Editing a minibinder against a methyl-accepting chemotaxis protein

The binder covered a mostly helical surface on its target, a methyl-accepting chemotaxis protein from Alphaproteobacteria. Methionine, isoleucine and leucine side chains formed a hydrophobic patch there, with acidic residues and short stretches of loop beside it. Nothing was tested at the bench, and all structures and effects on binding were computed.

Target sequence: MLTCLALVAFNVASLGDIPKMATDLEAEARTLAAVSTFSPDFVSRIEAFSGDAQRLSTSLQNAGVGQDMPCIFQGIANDAQERAAEFTDADTQTEQDAAFMNLRVLMEDTVMLAPLAASAAADRADERNIALR

Starting binder, 89 residues: MSKKEEIIELLFDFFDFVAKEVGDEEVRQYFFRAFRRLIRLVRKGKLSEEEVEEIFEELREEVSDEDIDDEEIFEEFLEYKEKIIELLR

A model of the two together, with the target as the first chain:
């Protein structure tokens, strides 16, 4: 199986912790999607979200949770880096408005997909528990 | 199973296929972005045949045709596209 991971993530979670990690990422995404005004720390918050998505991706892969889930969250982490760069590089109101809209789309995708990762991890944990019997 | 649920299930089959068969990470991510957009539109009740065609054509334009595996992947991709369109009708 080909891995989607390009970089080593720090603080990889165990299988039992993945549902909480995914739920926390969903909550981050909801918070960022609700932001209606720019703040000084906004870029660093997007970068922190990217790191959290990367850690989820690596944790899913190491725990053997699905074939597609690690790739999906690696892509979300990569896109979040691009969203952060778009805010950093925006020189006009039009560019800033576009960056804001692009970020909301990415956060909505995360809100949609993170619960699926949590469910997949929970199913994997049940499979492992059954196999130990 | 509703038509919406069938399309979403088909799209997750696409995700799994692409994750397994596409070796180039940049190409994989173009596919995954297109699939995320499709799932979002299905859940909002806004996916149409025209939008499916547009998304698939945009994806084709973005993906390099440097590898025979990419060509075979596009043939499979077109089959999934036609299945989605049939379900929308």
């Amino acid at each position: 199986m080909l891995t989607c991971l390009a970089l080593v993530a720090f603080n990889v979670a165990s299988l039992g912790d993945i549902p909480k990690m995914a739920t926390d990422l969903e909550a981050e995404a909801r918070t960022l999607a609700a932001v209606s005004t720019f703040s000084p720390d906004f870029v660093s918050r997007i970068e922190a979200f990217s790191g959290d998505a990367q850690r989820l991706s690596t944790s899913l892969q190491n725990a053997g949770v699905g074939q597609d889930m690690p790739c999906i969250f690696q892509g979300i982490a990569n896109d979040a880096q691009e969203r952060a760069a778009e805010f950093t590089d925006a020189d006009t109101q039009t560019e800033q408005d576009a960056a804001f809209m692009n970020l909301r789309v990415l956060m909505e995708d995360t809100v949609m997909l993170a619960p699926l990762a949590a469910s997949a991890a929970a199913d994997r944990a049940d499979e492992r528990n059954i196999a130990l019997r | 199973m509703s038509k919406k649920e069938e399309i979403i299930e088909l799209l997750f089959d696409f995700f799994d296929f692409v994750a397994k068969e596409v070796g180039d990470e940049e190409v994989r991510q173009y596919f995954f972005r297109a699939f995320r957009r499709l799932i979002r539109l299905v859940r909002k009740g806004k996916l149409s045949e025209e939008e499916v065609e547009e998304i698939f054509e945009e994806l084709r334009e973005e993906v390099s045709d440097e590898d025979i595996d990419d060509e075979e992947i596009f043939e499979e991709f077109l089959e999934y596209k036609e299945k989605i369109i049939e379900l929308l009708r």

From the binder's first helix, Phe12 lay against target Met69, Leu113 and Leu116, Phe15 against target Asp68 and Ile72, and Lys20 against target Gln67. From its second helix, Arg28 met the target loop at Thr3 and Cys4, Phe32 touched target Cys71, and Ile39 and Arg43 rested on target Met112. Binder Arg33, Arg36, Arg40 and Lys44 formed salt bridges across the target's Asp79, Glu108 and Asp109. Each step edited the template, meaning the best binder design so far, and was compared with it.

Step 1. Summary for Asp24Asn: a neutral change in predicted binding. Binder position 24 sat in a loop, and neither side chain kept a lasting contact with the target. The edit removed a negative charge while preserving size and shape, apparently too far from the interface to matter. The starting design remained the template.

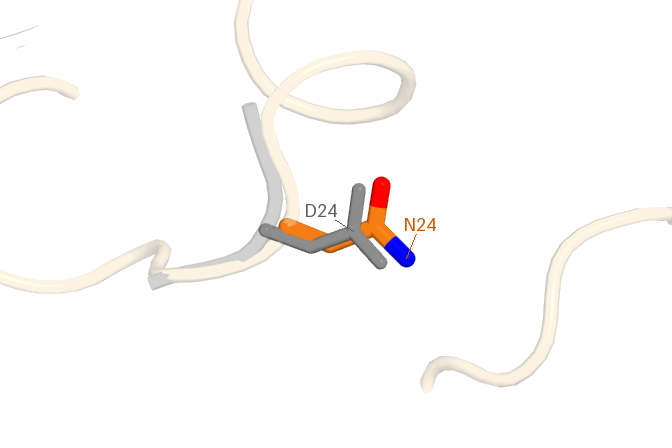
Asp24Asn, with the old side chain gray and the new one orange; target residues, blue in these close-ups, were too distant to be drawn here. Here and below, any dashes link polar atoms that lie close in one sampled model; the text follows the consensus of the predictions, so the two can differ.

Step 2. The Arg28Leu variant was assessed, and its predicted binding was weaker than the template's. Binder Arg28 had hydrogen-bonded to the backbone of target Thr3 and leaned on Cys4. The variant could not be placed reliably, but a leucine side chain cannot donate a hydrogen bond, so a looser hold on this loop was plausible. The edit was dropped.

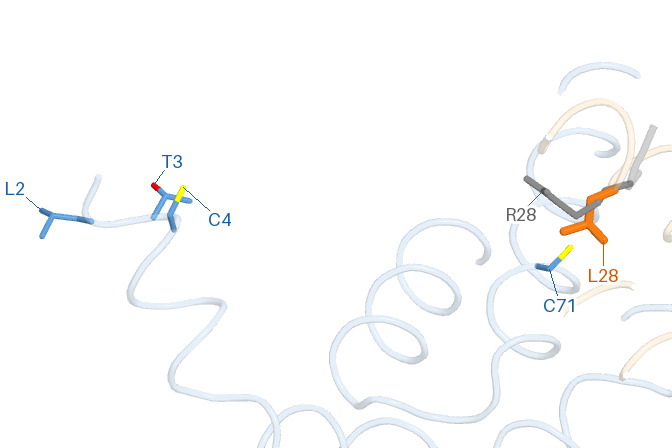
Arg28Leu beside target Leu2, Thr3, Cys4 and Cys71.

Step 3. The variant with Arg28Asp and Gln29Asn was expected to bind far less tightly than the template. Its position on the target was uncertain. Aspartate reversed the charge and shortened the reach of binder residue 28, while Gln29 had only grazed target Cys71 and Gly75. Step 2 made the lost arginine a likely contributor, though these edits were not separated. Neither was kept.

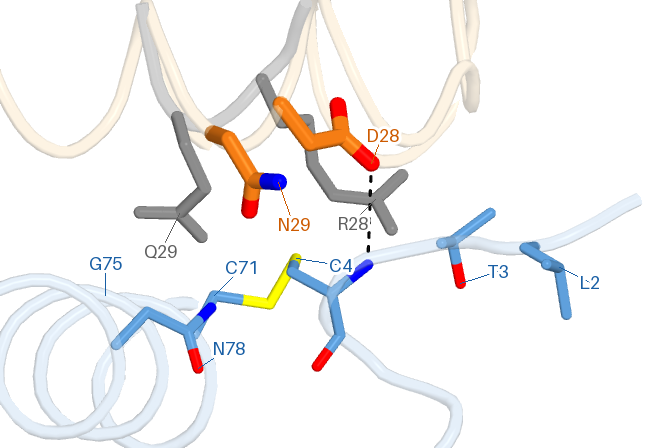
Arg28Asp and Gln29Asn with target Thr3, Cys4, Cys71, Gly75 and Asn78.

Step 4. Summary for Asp16Glu with Arg33Met: a large predicted setback. Binder Arg33 had formed a salt bridge with target Asp79, which neutral methionine could not replace. Binder Asp16 had brushed target Gln67 and Asp68, and a longer acid might have brought like charges closer. No dependable complex emerged, and either edit could have been responsible. Both were discarded.

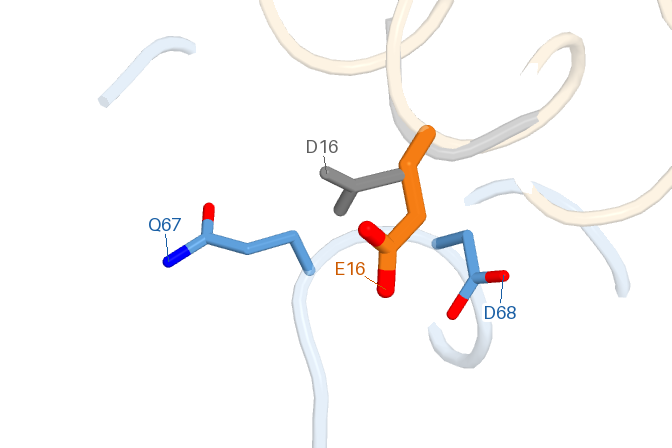
Asp16Glu near target Gln67 and Asp68, with the variant laid onto the template's pose.

Step 5. For Ala19Glu, computed binding was much weaker than the template's. Binder Ala19, in the first helix, had lightly touched target Gln67, Asp68 and Cys71. The new contacts were unresolved, but glutamate probably crowded this close approach and put a negative charge beside the target's aspartate. Alanine stayed.

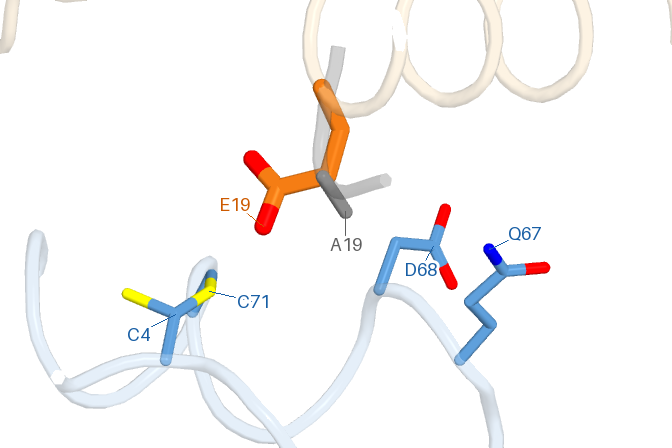
Ala19Glu among target Cys4, Gln67, Asp68 and Cys71.

Step 6. The variant with Phe15Ala and Val22Ile was predicted to bind far more tightly than the template. Binder Phe15 had pressed against target Asp68 and Ile72, whereas alanine only skimmed Asp68. Elsewhere, binder Phe32 and Phe35 gained packing against target Ile72, and binder Ala19 against target Gln67. Removing the bulky ring may have let the helices settle more closely. Binder loop residue 22 had no stable target contact before or after, but an indirect contribution could not be excluded. Both edits entered the template.

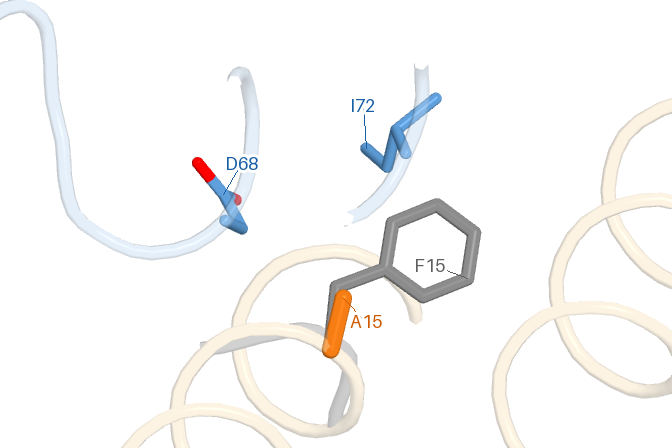
Phe15Ala facing target Asp68 and Ile72.

Step 7. Summary for Arg40Leu: a large setback in modelled binding. Binder Arg40, in the second helix, had lain against target Val105 and formed a salt bridge with Asp109. Leucine offered hydrophobic surface but nothing to pair with the acid, a likely reason for the loss, although its own placement was uncertain. The template was unchanged.

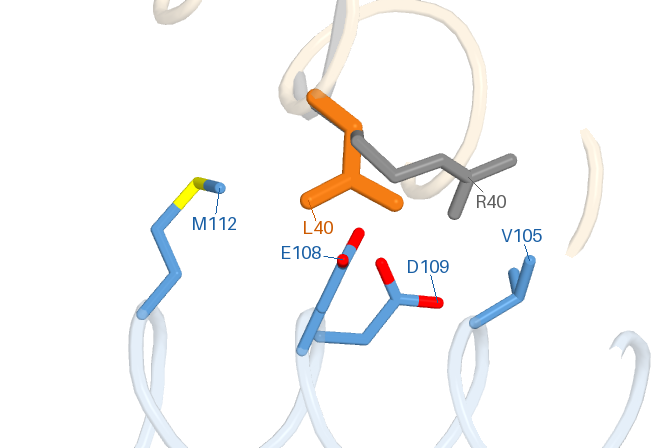
Arg40Leu overlaid on the template's pose, with target Val105, Glu108, Asp109 and Met112.

Step 8. Asp16Lys was assessed next, and its predicted binding was far weaker than the template's. Binder Asp16 had made only glancing contact with target Gln67 and Asp68. A positive charge near that target acid might have seemed helpful, yet the variant had no trustworthy bound arrangement. The contacts did not explain the result, and the edit was dropped.

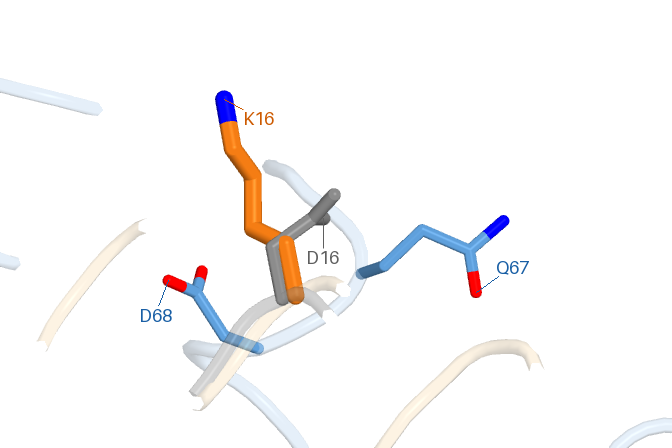
Asp16Lys overlaid on the template's pose, next to target Gln67 and Asp68.

Step 9. The variant with Arg36Phe and Ile39Met was expected to bind much less tightly than the template. Binder Arg36 had bridged target Asp79 and Asp109 while lying against Leu113, and binder Ile39 had rested on target Met112. Phenylalanine could supply packing but no salt bridge, making it the likelier cause. With the edits combined and the new geometry unclear, that remained an inference. Neither was retained.

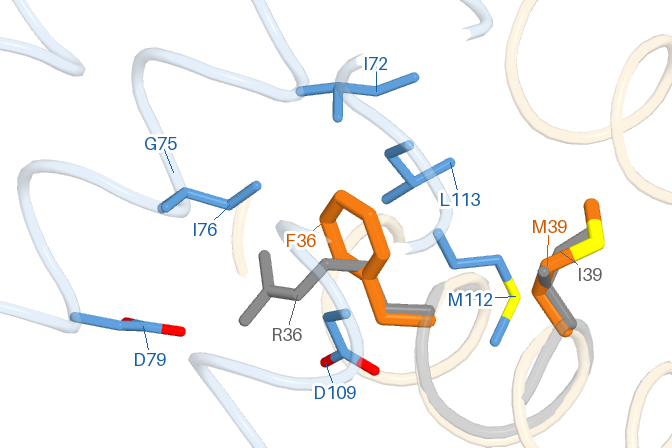
Arg36Phe and Ile39Met laid onto the template's pose, with target Ile76, Asp79, Asp109, Met112 and Leu113.

Step 10. Summary for Phe12Lys with Glu25Val: a large predicted setback. Binder Phe12 had covered target Leu116, a hydrophobic site where burying a charged lysine would probably be costly. Binder Glu25, in the second helix, had just reached target Cys4, Gln74 and Asn78, but valine might also have weakened that helix. The complex was too uncertain to apportion the loss, and both edits were set aside.

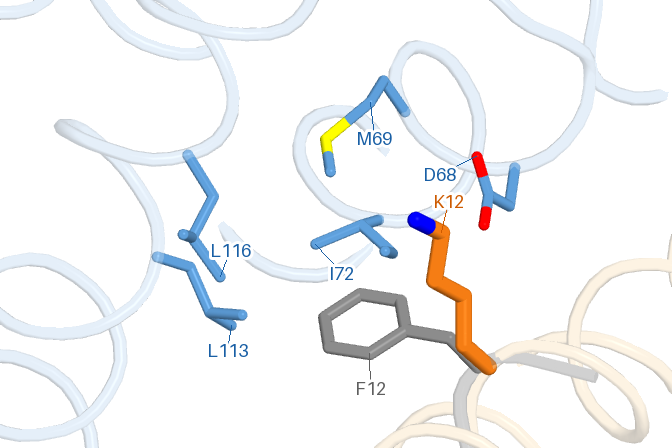
Phe12Lys laid onto the template's pose, near target Asp68, Met69, Ile72, Leu113 and Leu116.

Step 11. For Lys44Phe, computed binding was much weaker than the template's. Binder Lys44, in the second helix, had formed a salt bridge with target Glu108, while phenylalanine found no lasting partner. Binder Phe12 gained contact with target Met69, but this did not compensate. The charge pair therefore appeared valuable, and lysine stayed.

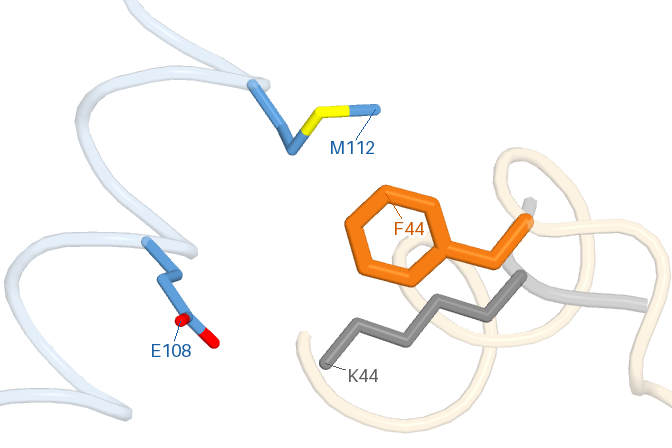
Lys44Phe beside target Glu108 and Met112.

Step 12. The Arg28Tyr variant was predicted to bind far less tightly than the template. Binder Arg28 had rested against target Cys4, and the tyrosine's contacts could not be established. Together with the leucine and aspartate variants, this suggested that arginine's flexible reach or positive charge mattered more than bulk alone. The edit was discarded.

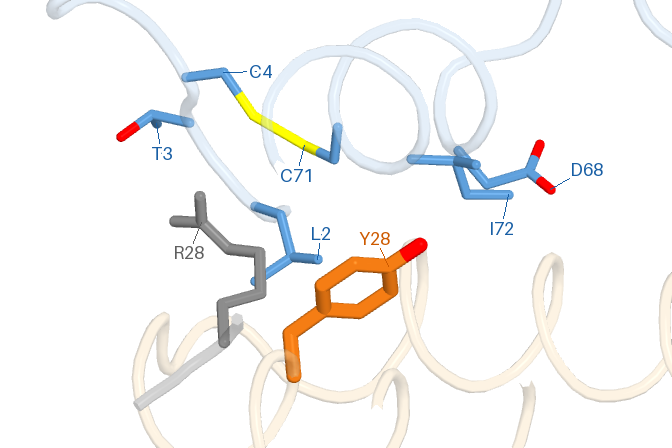
Arg28Tyr with target Leu2, Thr3, Cys4, Asp68, Cys71 and Ile72.

Step 13. Summary for Glu25Arg with Arg40Gln: a large setback in predicted binding. The first edit reversed a binder charge in marginal contact with target Cys4, Gln74 and Asn78. The second removed the charge that had paired with target Asp109. No reliable placement was found, and this step alone could not distinguish their effects. The template stood.

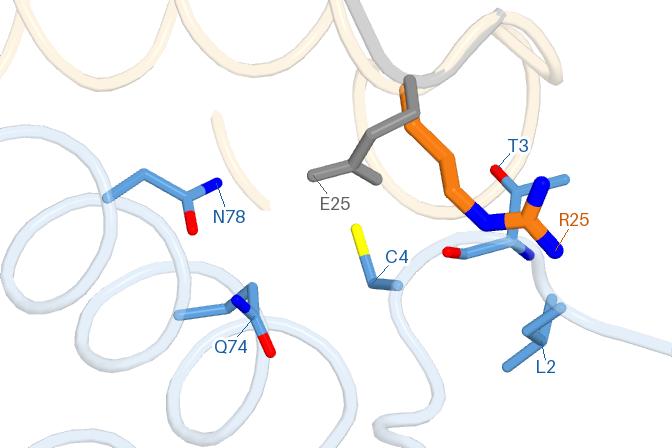
Glu25Arg superposed on the template's pose, with target Leu2, Thr3, Cys4, Gln74 and Asn78.

Step 14. Arg40Gln was assessed alone, and its modelled binding was far weaker than the template's. This edit could thus account for a large loss without Glu25Arg. Its contacts were again unresolved. Since neither polar glutamine nor hydrophobic leucine could stand in for binder Arg40, the salt bridge to target Asp109 seemed the important feature. Arginine was retained.

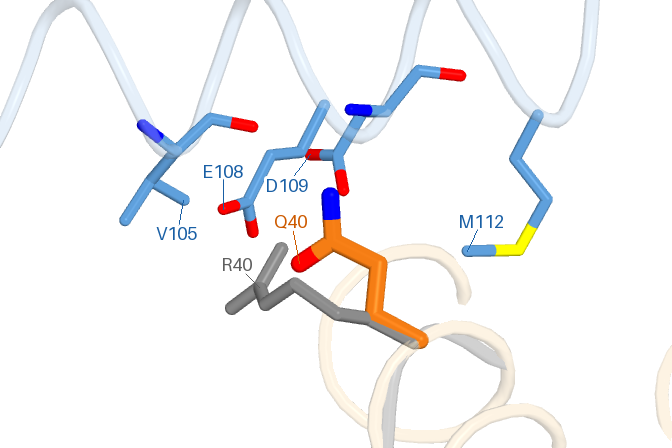
Arg40Gln superposed on the template's pose, with target Val105, Glu108, Asp109 and Met112.

Step 15. The Ile39Leu variant was expected to bind more tightly than the template. Both side chains at binder position 39 lay against target Met112, and binder Arg28 lost its packing with target Cys4, so the contacts offered no clear explanation. Leucine branches farther from the backbone and generally favors helices, and it may have fitted the methionine better or steadied the second helix. The edit was carried forward.

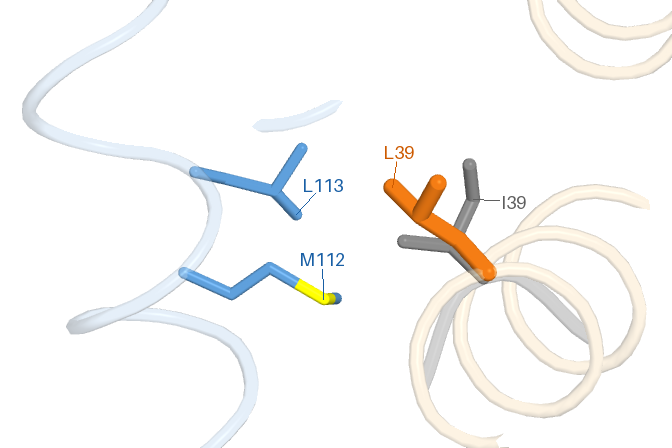
Ile39Leu facing target Met112 and Leu113.

Step 16. Summary for Ala15Pro: a predicted setback. Binder Ala15 had scarcely met target Asp68, whereas proline packed against Asp68 and Ile72, as the original phenylalanine had. More contact here brought no benefit. Proline lacks a backbone amide hydrogen and may have distorted the first helix or crowded neighboring residues. Alanine stayed.

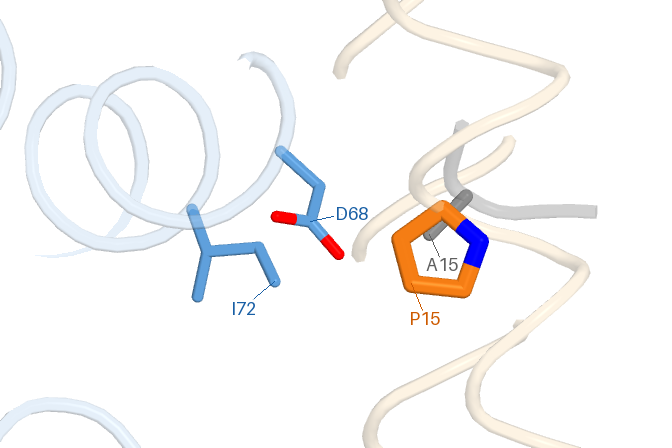
Ala15Pro beside target Asp68 and Ile72.

Step 17. For Lys20Val, predicted binding was stronger than the template's. Binder residue 20, in the first helix, rested on target Gln67 both before and after, so the contacts left the gain unexplained. The lysine had formed no salt bridge, and compact valine may have provided similar packing with less flexibility to lose. The edit joined the template.

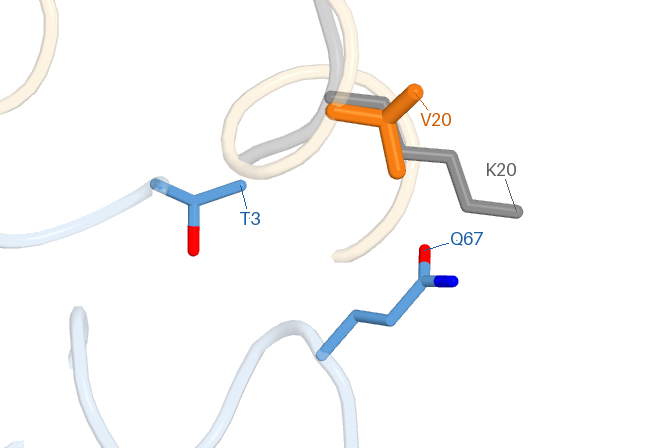
Lys20Val near target Thr3 and Gln67.

The best design overall came from step 17 and carried Phe15Ala, Lys20Val, Val22Ile and Ile39Leu. It was predicted to bind far better than the starting design, and its interface was modelled with confidence.

Final sequence: MSKKEEIIELLFDFADFVAVEIGDEEVRQYFFRAFRRLLRLVRKGKLSEEEVEEIFEELREEVSDEDIDDEEIFEEFLEYKEKIIELLR

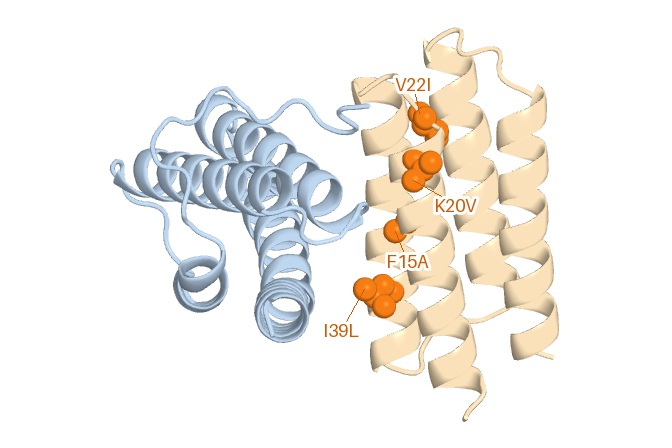
The whole final complex, with the target pale blue, the binder pale orange and the side chains that differ from the start as orange spheres.

Against this target, the predictions favored long, positively charged side chains along the binder's second helix. In the final complex, binder Arg33 paired with target Asp79 and Glu82, Arg36 with target Asp79 and Asp109, Arg40 with target Asp109, and Lys44 with target Glu108. Binder Arg28 again held the target's Thr3 backbone and Cys4. Single edits supported the choices at binder positions 28, 40 and 44, while 33 and 36 were changed only alongside other residues.

They also favored hydrophobic cover from binder Phe12, Phe32, Phe35 and Leu39 over target Cys71, Ile72, Met112, Leu113 and Leu116. Opposite target Gln67 and Asp68, the preferred binder residues were compact: Ala15, Ala19 and Val20. Binder Asp16 remained an open question, since it sat near the like charge of target Asp68 and yet lysine fared much worse. The edits to avoid, by these predictions, were those that removed the salt-bridging charges or Arg28, put glutamate at 19 or proline at 15, or, less certainly, placed a charge at 12.